Side-chain changes in an antibody against urease subunit beta

A loop phenylalanine, its oily ring set in a site rich in charged residues, was the landmark on this target, urease subunit beta from Haemophilus influenzae. The binder was an antibody Fv. Every complex described here was modeled, and every binding outcome is a prediction drawn from those models.

Target sequence: MIPGEYQLAEGDILANVGRKTVKIEVTNSGDRPIQVGSHYHFFETNNALKFDRTLARGMRLNVPSGNAVRFEPGEVKSVELVAFGGNQIIYGFHNQIDGKL

Starting design: VH: QVQLQQSGPRLVRPSQTLSLTCAISGDSITNSIVTWSWIRQSPSRGLEWLGRTYYYYSWDNDYAVSVKSRITVNPDTSRNQFTLQLNSVTPEDTALYYCARYGPPDDSVPPPYFNYWGQGTLVTVSS VL: QSALTQPASVSGSPGQSITISCTGTSSDIGFGDYVNWYQQHPDKAPKVLLYEVSKRPSGVSSRFSGSKSGNTASLTISGLQAEDQADYHCSSPARGNTYVFGGGTKLTVL

Modelled complex:
Amino acid sequence: MIPGEYQLAEGDILANVGRKTVKIEVTNSGDRPIQVGSHYHFFETNNALKFDRTLARGMRLNVPSGNAVRFEPGEVKSVELVAFGGNQIIYGFHNQIDGKL
Amino acid sequence: QVQLQQSGPRLVRPSQTLSLTCAISGDSITNSIVTWSWIRQSPSRGLEWLGRTYYYYSWDNDYAVSVKSRITVNPDTSRNQFTLQLNSVTPEDTALYYCARYGPPDDSVPPPYFNYWGQGTLVTVSS
Amino acid sequence: QSALTQPASVSGSPGQSITISCTGTSSDIGFGDYVNWYQQHPDKAPKVLLYEVSKRPSGVSSRFSGSKSGNTASLTISGLQAEDQADYHCSSPARGNTYVFGGGTKLTVL
Repeated sequence: MIPGEYQLAEGDILANVGRKTVKIEVTNSGDRPIQVGSHYHFFETNNALKFDRTLARGMRLNVPSGNAVRFEPGEVKSVELVAFGGNQIIYGFHNQIDGKL
Repeated sequence: QVQLQQSGPRLVRPSQTLSLTCAISGDSITNSIVTWSWIRQSPSRGLEWLGRTYYYYSWDNDYAVSVKSRITVNPDTSRNQFTLQLNSVTPEDTALYYCARYGPPDDSVPPPYFNYWGQGTLVTVSS
Repeated sequence: QSALTQPASVSGSPGQSITISCTGTSSDIGFGDYVNWYQQHPDKAPKVLLYEVSKRPSGVSSRFSGSKSGNTASLTISGLQAEDQADYHCSSPARGNTYVFGGGTKLTVL
């Protein structure tokens, strides 16, 4: 546990303390499970995931590094997102929002 | 500069379909960081969000529960516009109808809001 | 009825502070910090006043402030001026990928 309630240095984000967070409701409308890792840009997730994408730009899952959230077919699940720290550099696998936002 | 221009009839008879069009200039209807909504306003209900269309690799829609069985919002990419269809109207559908863009004001990460609105169309449903 | 409850009207004198409440549920206002407030003058479309509960877009006076506790959001206008006479609408995303508005509050400046 890193002490303090404020965000640590921008590059030290184990707990994501003090960063902007949002809560969204996500539905997997597809017929297959979808897993999203902790560092993935949530805006760019599979479009079978239905949620307010306008809230997810520049955001990732607020879970410990290396963890993931799995969305089963038809599942409705609330998740918490957190803003990327530092320079807002996003390593998305669609390349649509590569680099600075 | 983004502008939304509405068109469509102002008088519709009960049981018929209300149809309105919103033409977009200064932005693309396929802009993936925004959504395109219809909102109506009446003295008895105030502002009421009806539904939206948006594009992210494919088109999708979300509709308010109160109108979900009667509403369709359709994009038209070739004309850069979107339409409202509300079937089986009654006098309770009489309202001032707006189209609006829901999105951030720029490329930064502020939360979205309705930042551009059409001029409004007062639609009367009456015999 | 509207999904979010606002008082139908509120009034105040120039220089006073007034507060407009907006009450929803855990499925909208209580779900997250996304309350937006819109100001609407007669015969005009609504214009965003506050977003994300309390943030002001560029050009909005610091006399406008917002807060939220549980399922209730509040808009406070300090130093009330004649041009503040308008309708005020709260709004929030809601569960099920939907969006809701309050019924609106007519502010009269006496």

Numbering is sequential along each chain, rather than by an antibody scheme. Binder residues are marked heavy or light, and unmarked residues belong to the target.

At the start, heavy I33 and heavy Y56 lay against that phenylalanine, F43. Heavy CDR3 covered helix residues T54 and L55, while light CDR1 followed the strand from V22 to E25. Each variant was built on the running best and compared with it.

The first variant, heavy Y56→W/S108→Q, was a probable loss in predicted binding. In CDR2, tryptophan still covered F43, E44 and R53, but the tyrosine's hydrogen bonds to N47 and the F43 backbone disappeared, and the binder shifted. Glutamine preserved the main-chain bond to R57. Neither change was kept.

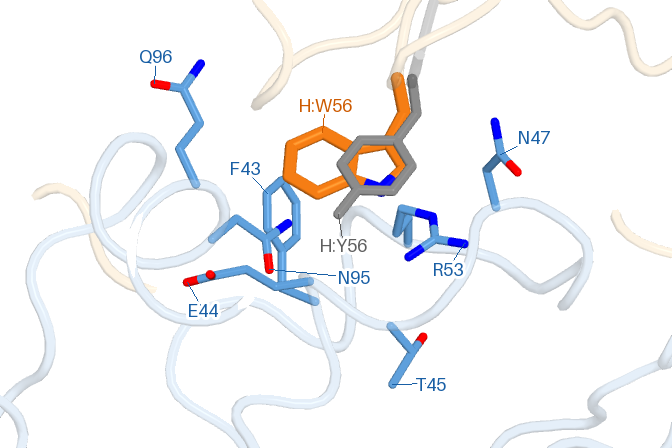
Heavy Y56→W near F43, N47 and R53, with the old side chain gray, the new one orange and target residues blue. The close-ups each come from a single predicted structure, whose polar contacts are dashed; the text goes by what most predictions agree on, which may be fewer bonds.

Heavy Y57→G/light R95→G was predicted to make little difference and was set aside. The glycines gave up a hydrogen bond to Q96 and a salt bridge to E25, respectively. Those contacts may have been worth little, or a new bridge between heavy R52 and D52 may have compensated.

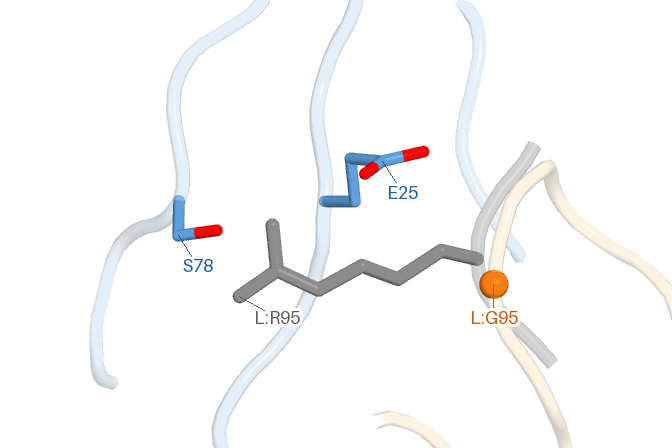
Light R95→G beside E25 and S78.

Light F31→R/R95→I brought a large predicted gain. The CDR1 phenylalanine had rested on K23, I24, E25 and S78. In a shifted pose, arginine instead hydrogen-bonded to the K23 backbone, partly through its own main chain. In CDR3, isoleucine stayed against E25 without the salt bridge. A strand with available backbone groups may suit polar partners, though neither change was tested alone. This became the running best.

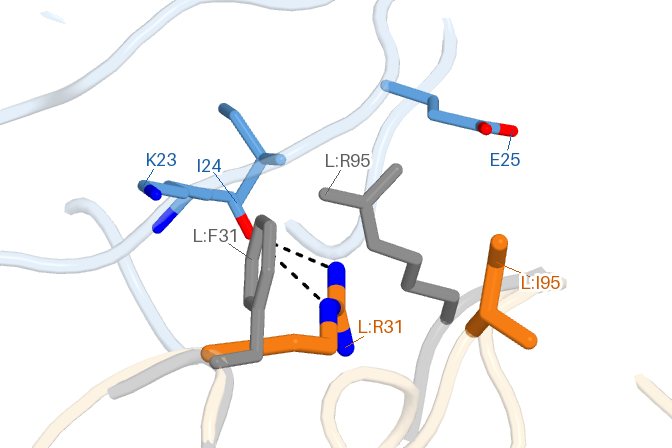
Light F31→R/R95→I beside K23, I24 and E25, with the old binder laid onto the new pose.

Heavy P104→Q/V109→Y left predicted binding about level. Proline had only grazed R57, and glutamine found no lasting partner. Tyrosine reached R57 and L101 where valine had held nothing steadily, but the added contact brought no net benefit, and the pair was dropped.

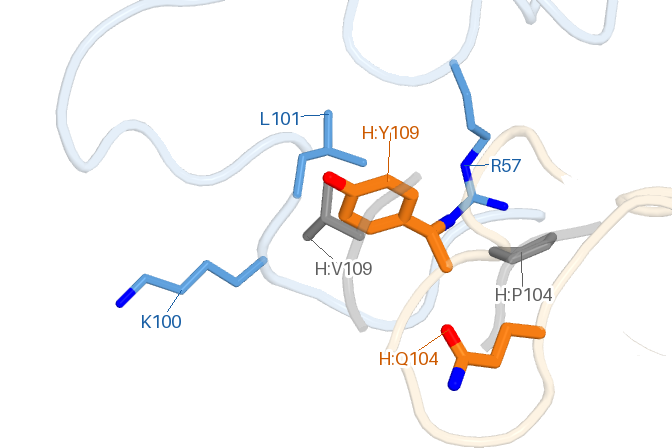
Heavy P104→Q/V109→Y with R57, K100 and L101.

Light Y34→L/N97→F was expected to hurt and was discarded. Leucine still met V22 and L55 but lacked the tyrosine's contact with K20 and its bond to the L55 backbone. Phenylalanine remained on F51 and D52, yet lost the asparagine's bond to the D52 backbone. Both changes removed polar groups and the binder moved, leaving the cause unresolved.

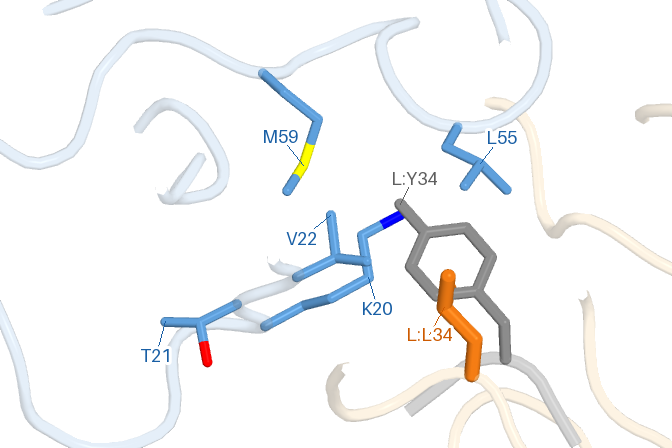
Light Y34→L among K20, V22 and L55.

With heavy Y57→N/V109→P, the result was a predicted loss. Asparagine only brushed N47, on which tyrosine had rested, while proline picked up L101. Neighboring heavy Y56 lost its hold on N47 and the F43 backbone. Proline restricts backbone geometry and may also have constrained CDR3 unfavorably. The running best stood.

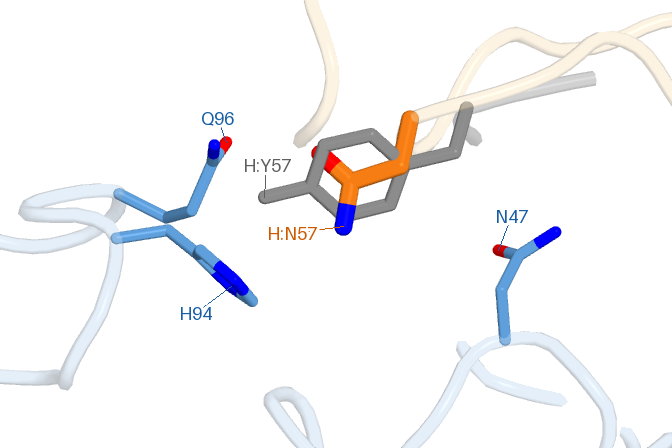
Heavy Y57→N near N47, H94 and Q96.

Heavy Y56→T/light Y34→M was predicted to be very harmful and was rejected. The heavy-chain tyrosine had spanned F43, N47 and R53, whereas threonine reached only R53. Methionine retained V22 and L55 but lost K20 and the backbone bond, and the pose changed. A short side chain probably could not cover the F43 patch, although either change may have contributed.

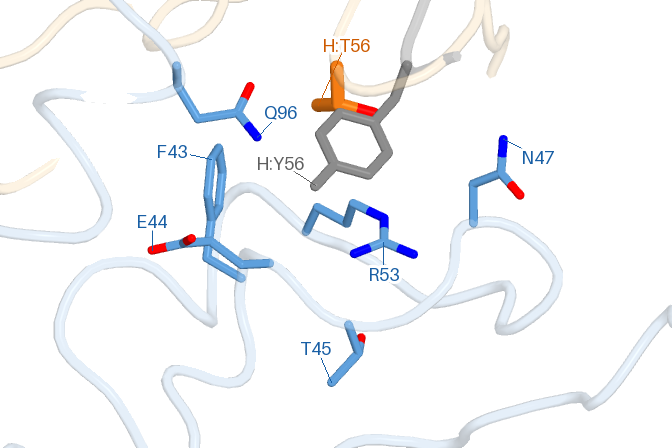
Heavy Y56→T with F43, N47 and R53.

Light N97→H was predicted to be harmless, without earning a place in the running best. Histidine stayed against F51 and exchanged the bond to the D52 backbone for one to the E25 backbone. A modest polar ring apparently could stand in for the amide.

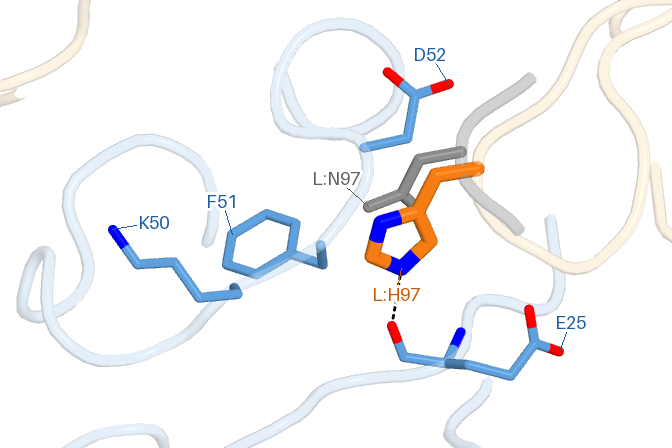
Light N97→H among E25, F51 and D52.

Heavy I33→D/Y57→E was expected neither to help nor to hurt. Aspartate traded the isoleucine's packing against F43 and R57 for a salt bridge with R57, and glutamate touched H94 as well as N47. Charged groups must shed water to pair, which may explain the even trade. Neither was carried forward.

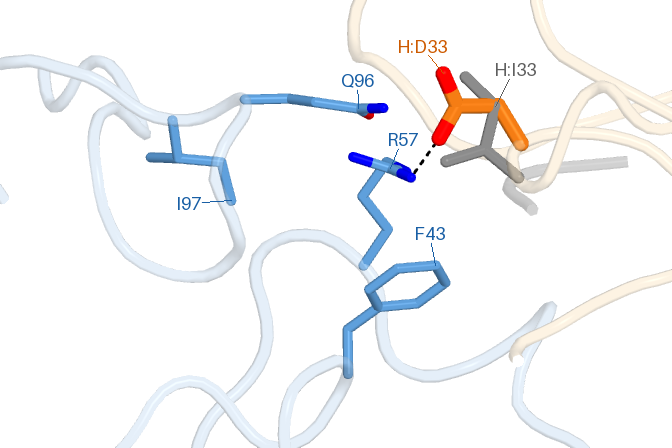
Heavy I33→D beside F43 and R57.

Heavy Y54→S/V109→L gave a slight predicted gain. Heavy position 54 had no lasting target contact before or after. Leucine reached F93 and I97, nonpolar partners that valine had not held, and light R31 gained a salt bridge to E25, though several polar contacts elsewhere disappeared. The extra reach may have helped, but its share was not isolated. Both changes entered the running best.

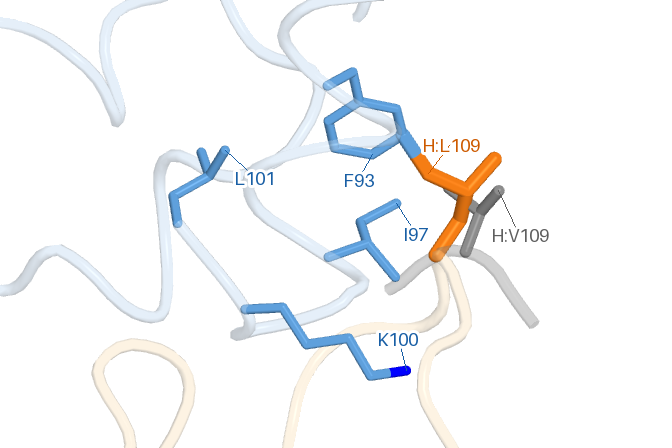
Heavy V109→L near F93, I97 and L101.

Light Y34→L, now alone, was neutral in the prediction and was not adopted. Tyrosine had touched K20, V22 and L55, while leucine held only V22. The ring thus seemed dispensable, pointing toward light N97→F as the source of the earlier paired loss, although the background had since changed.

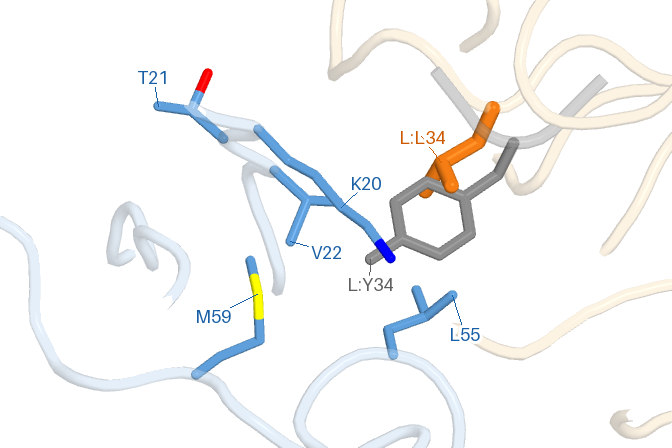
Light Y34→L with K20, V22 and L55.

For heavy Y56→D/light Y34→T, the predicted loss was large, and the variant was discarded. The tyrosines had covered the F43 patch and the surface around V22 and L55, respectively. The new complex could not be placed reliably, so no contacts explain the result. Short polar replacements may simply have supplied too little packing.

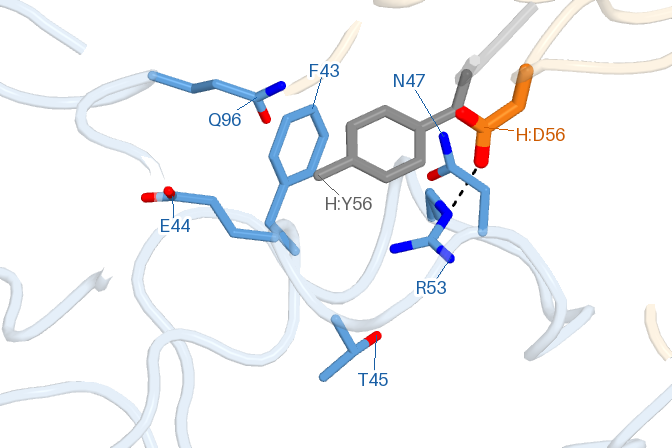
Heavy Y56→D with F43, E44 and R53.

Light N97→W was expected to hurt badly. Asparagine had leaned on F51, and tryptophan added T27, K50 and a bond to the E25 backbone. However, light R31 lost its K23 packing and E25 salt bridge, and heavy S58 lost its bond to N47. The bulky ring seemingly found room at the expense of other contacts, so asparagine stayed.

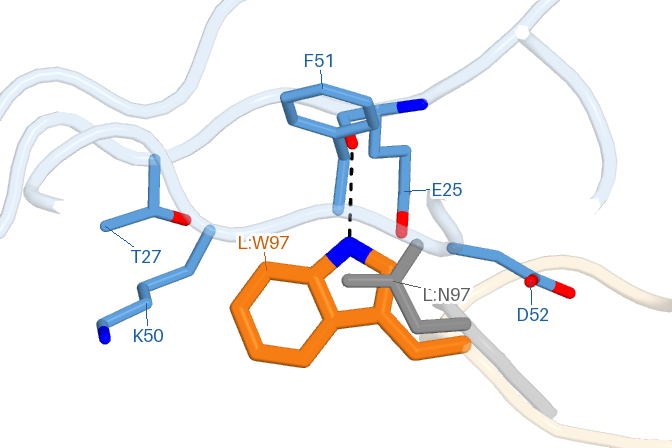
Light N97→W among E25, T27, K50 and F51.

Heavy S108→M/L109→F produced no clear predicted change and was left behind. Methionine kept the bond to R57, as might be expected of one made through the binder's main chain. Phenylalanine held on to F93 and exchanged I97 for G58 and I89, suggesting that this spot accepted several nonpolar shapes.

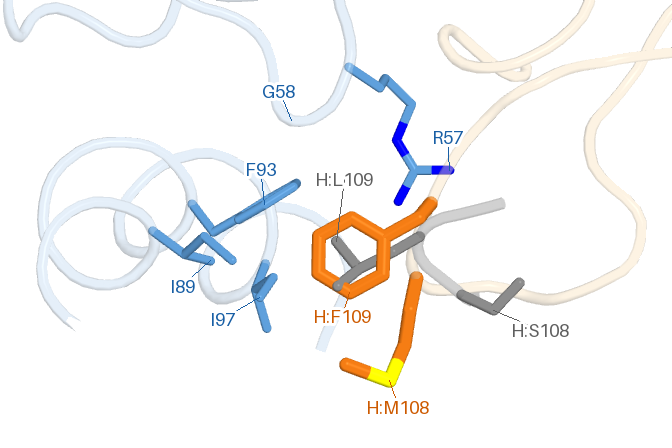
Heavy S108→M/L109→F near R57, G58, I89 and F93.

Heavy T35→S was predicted to be helpful and joined the running best. Both residues only skimmed T54, so direct contact did not explain the gain. Elsewhere, heavy Y102 reached L55, and light D33 met K20 and formed a main-chain hydrogen bond with T21. Removing a methyl group may have let the surrounding loops settle closer.

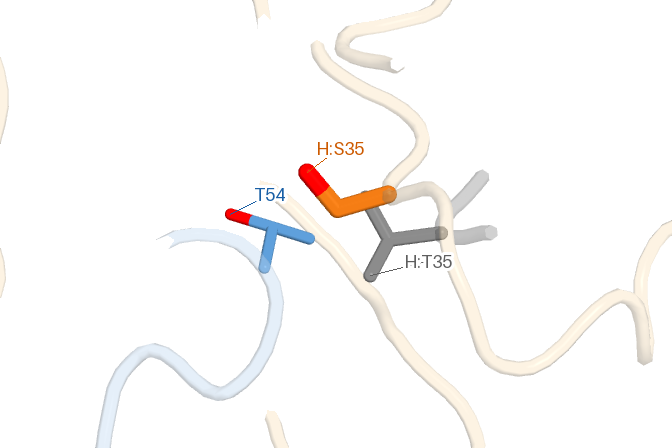
Heavy T35→S beside T54.

Heavy L109→P/light R31→Y came out as a predicted loss and was dropped. Leucine by then lay against R57, K100 and L101, of which proline kept only L101. Tyrosine touched K23 and I24 and bonded to S78, but gave up the K23 backbone bonds and the E25 salt bridge. Either sacrifice could account for the result.

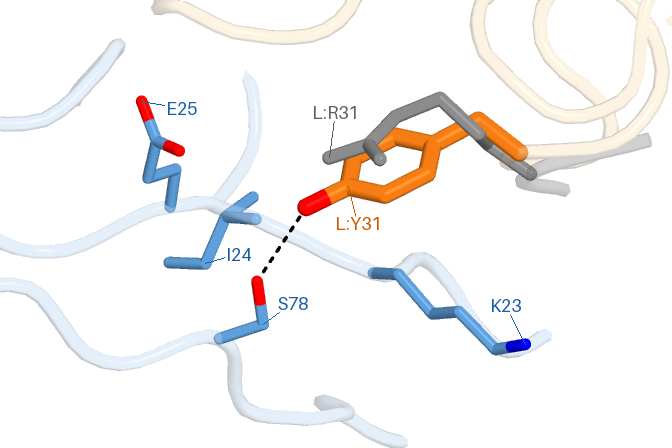
Light R31→Y with K23, I24, E25 and S78.

Heavy Y56→W/light Y34→L was predicted to be harmless but no better, leaving the running best in place. Tryptophan covered F43, N47 and R53 as tyrosine had, adding E44 and a bond to the T45 backbone. Leucine retained V22 and L55 without the backbone bond. In this background, another broad aromatic ring apparently served the F43 patch adequately.

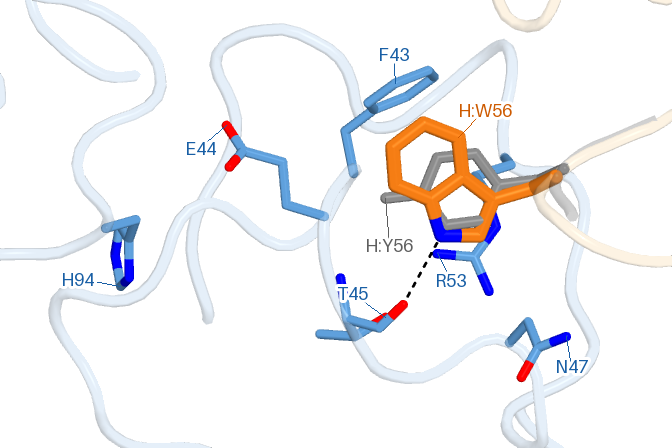
Heavy Y56→W among F43, E44, T45, N47 and R53.

The best design overall carried heavy T35→S/Y54→S/V109→L and light F31→R/R95→I, together a large predicted gain over the start.

Final design: VH: QVQLQQSGPRLVRPSQTLSLTCAISGDSITNSIVSWSWIRQSPSRGLEWLGRTSYYYSWDNDYAVSVKSRITVNPDTSRNQFTLQLNSVTPEDTALYYCARYGPPDDSLPPPYFNYWGQGTLVTVSS VL: QSALTQPASVSGSPGQSITISCTGTSSDIGRGDYVNWYQQHPDKAPKVLLYEVSKRPSGVSSRFSGSKSGNTASLTISGLQAEDQADYHCSSPAIGNTYVFGGGTKLTVL

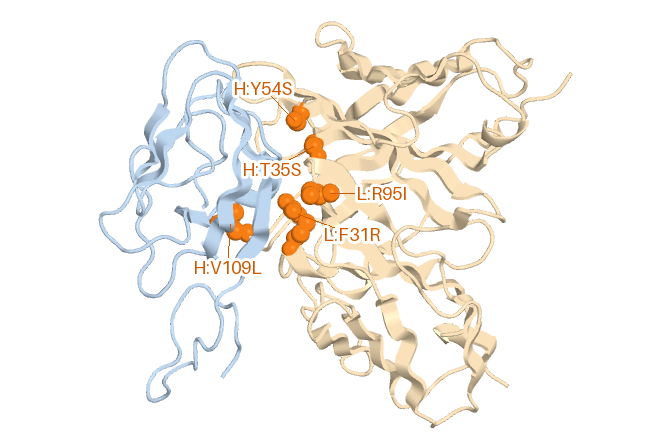
The final complex, with the target pale blue, the binder pale orange and side chains that differ from the start as orange spheres.

The predictions favored a binder that hydrogen-bonded to the backbone of the T21 to E25 strand while covering F43 and the helix. Along the strand, they preferred arginine at light 31, paired with isoleucine at light 95 and supported by the main chain of light D33. Over F43, N47 and R53, they favored a broad aromatic at heavy 56. Heavy Y102 and heavy P112 covered the helix, with serine preferred to threonine nearby at heavy 35. Leucine suited heavy 109, where aromatics were also tolerated. Light 34 accepted tyrosine or leucine, and light 97 a modest polar residue such as asparagine or histidine.

The clearest thing to avoid was tryptophan at light 97. On the weaker evidence of paired changes, the predictions also disfavored phenylalanine there, short side chains at heavy 56, proline at heavy 109 and a return to an aromatic at light 31.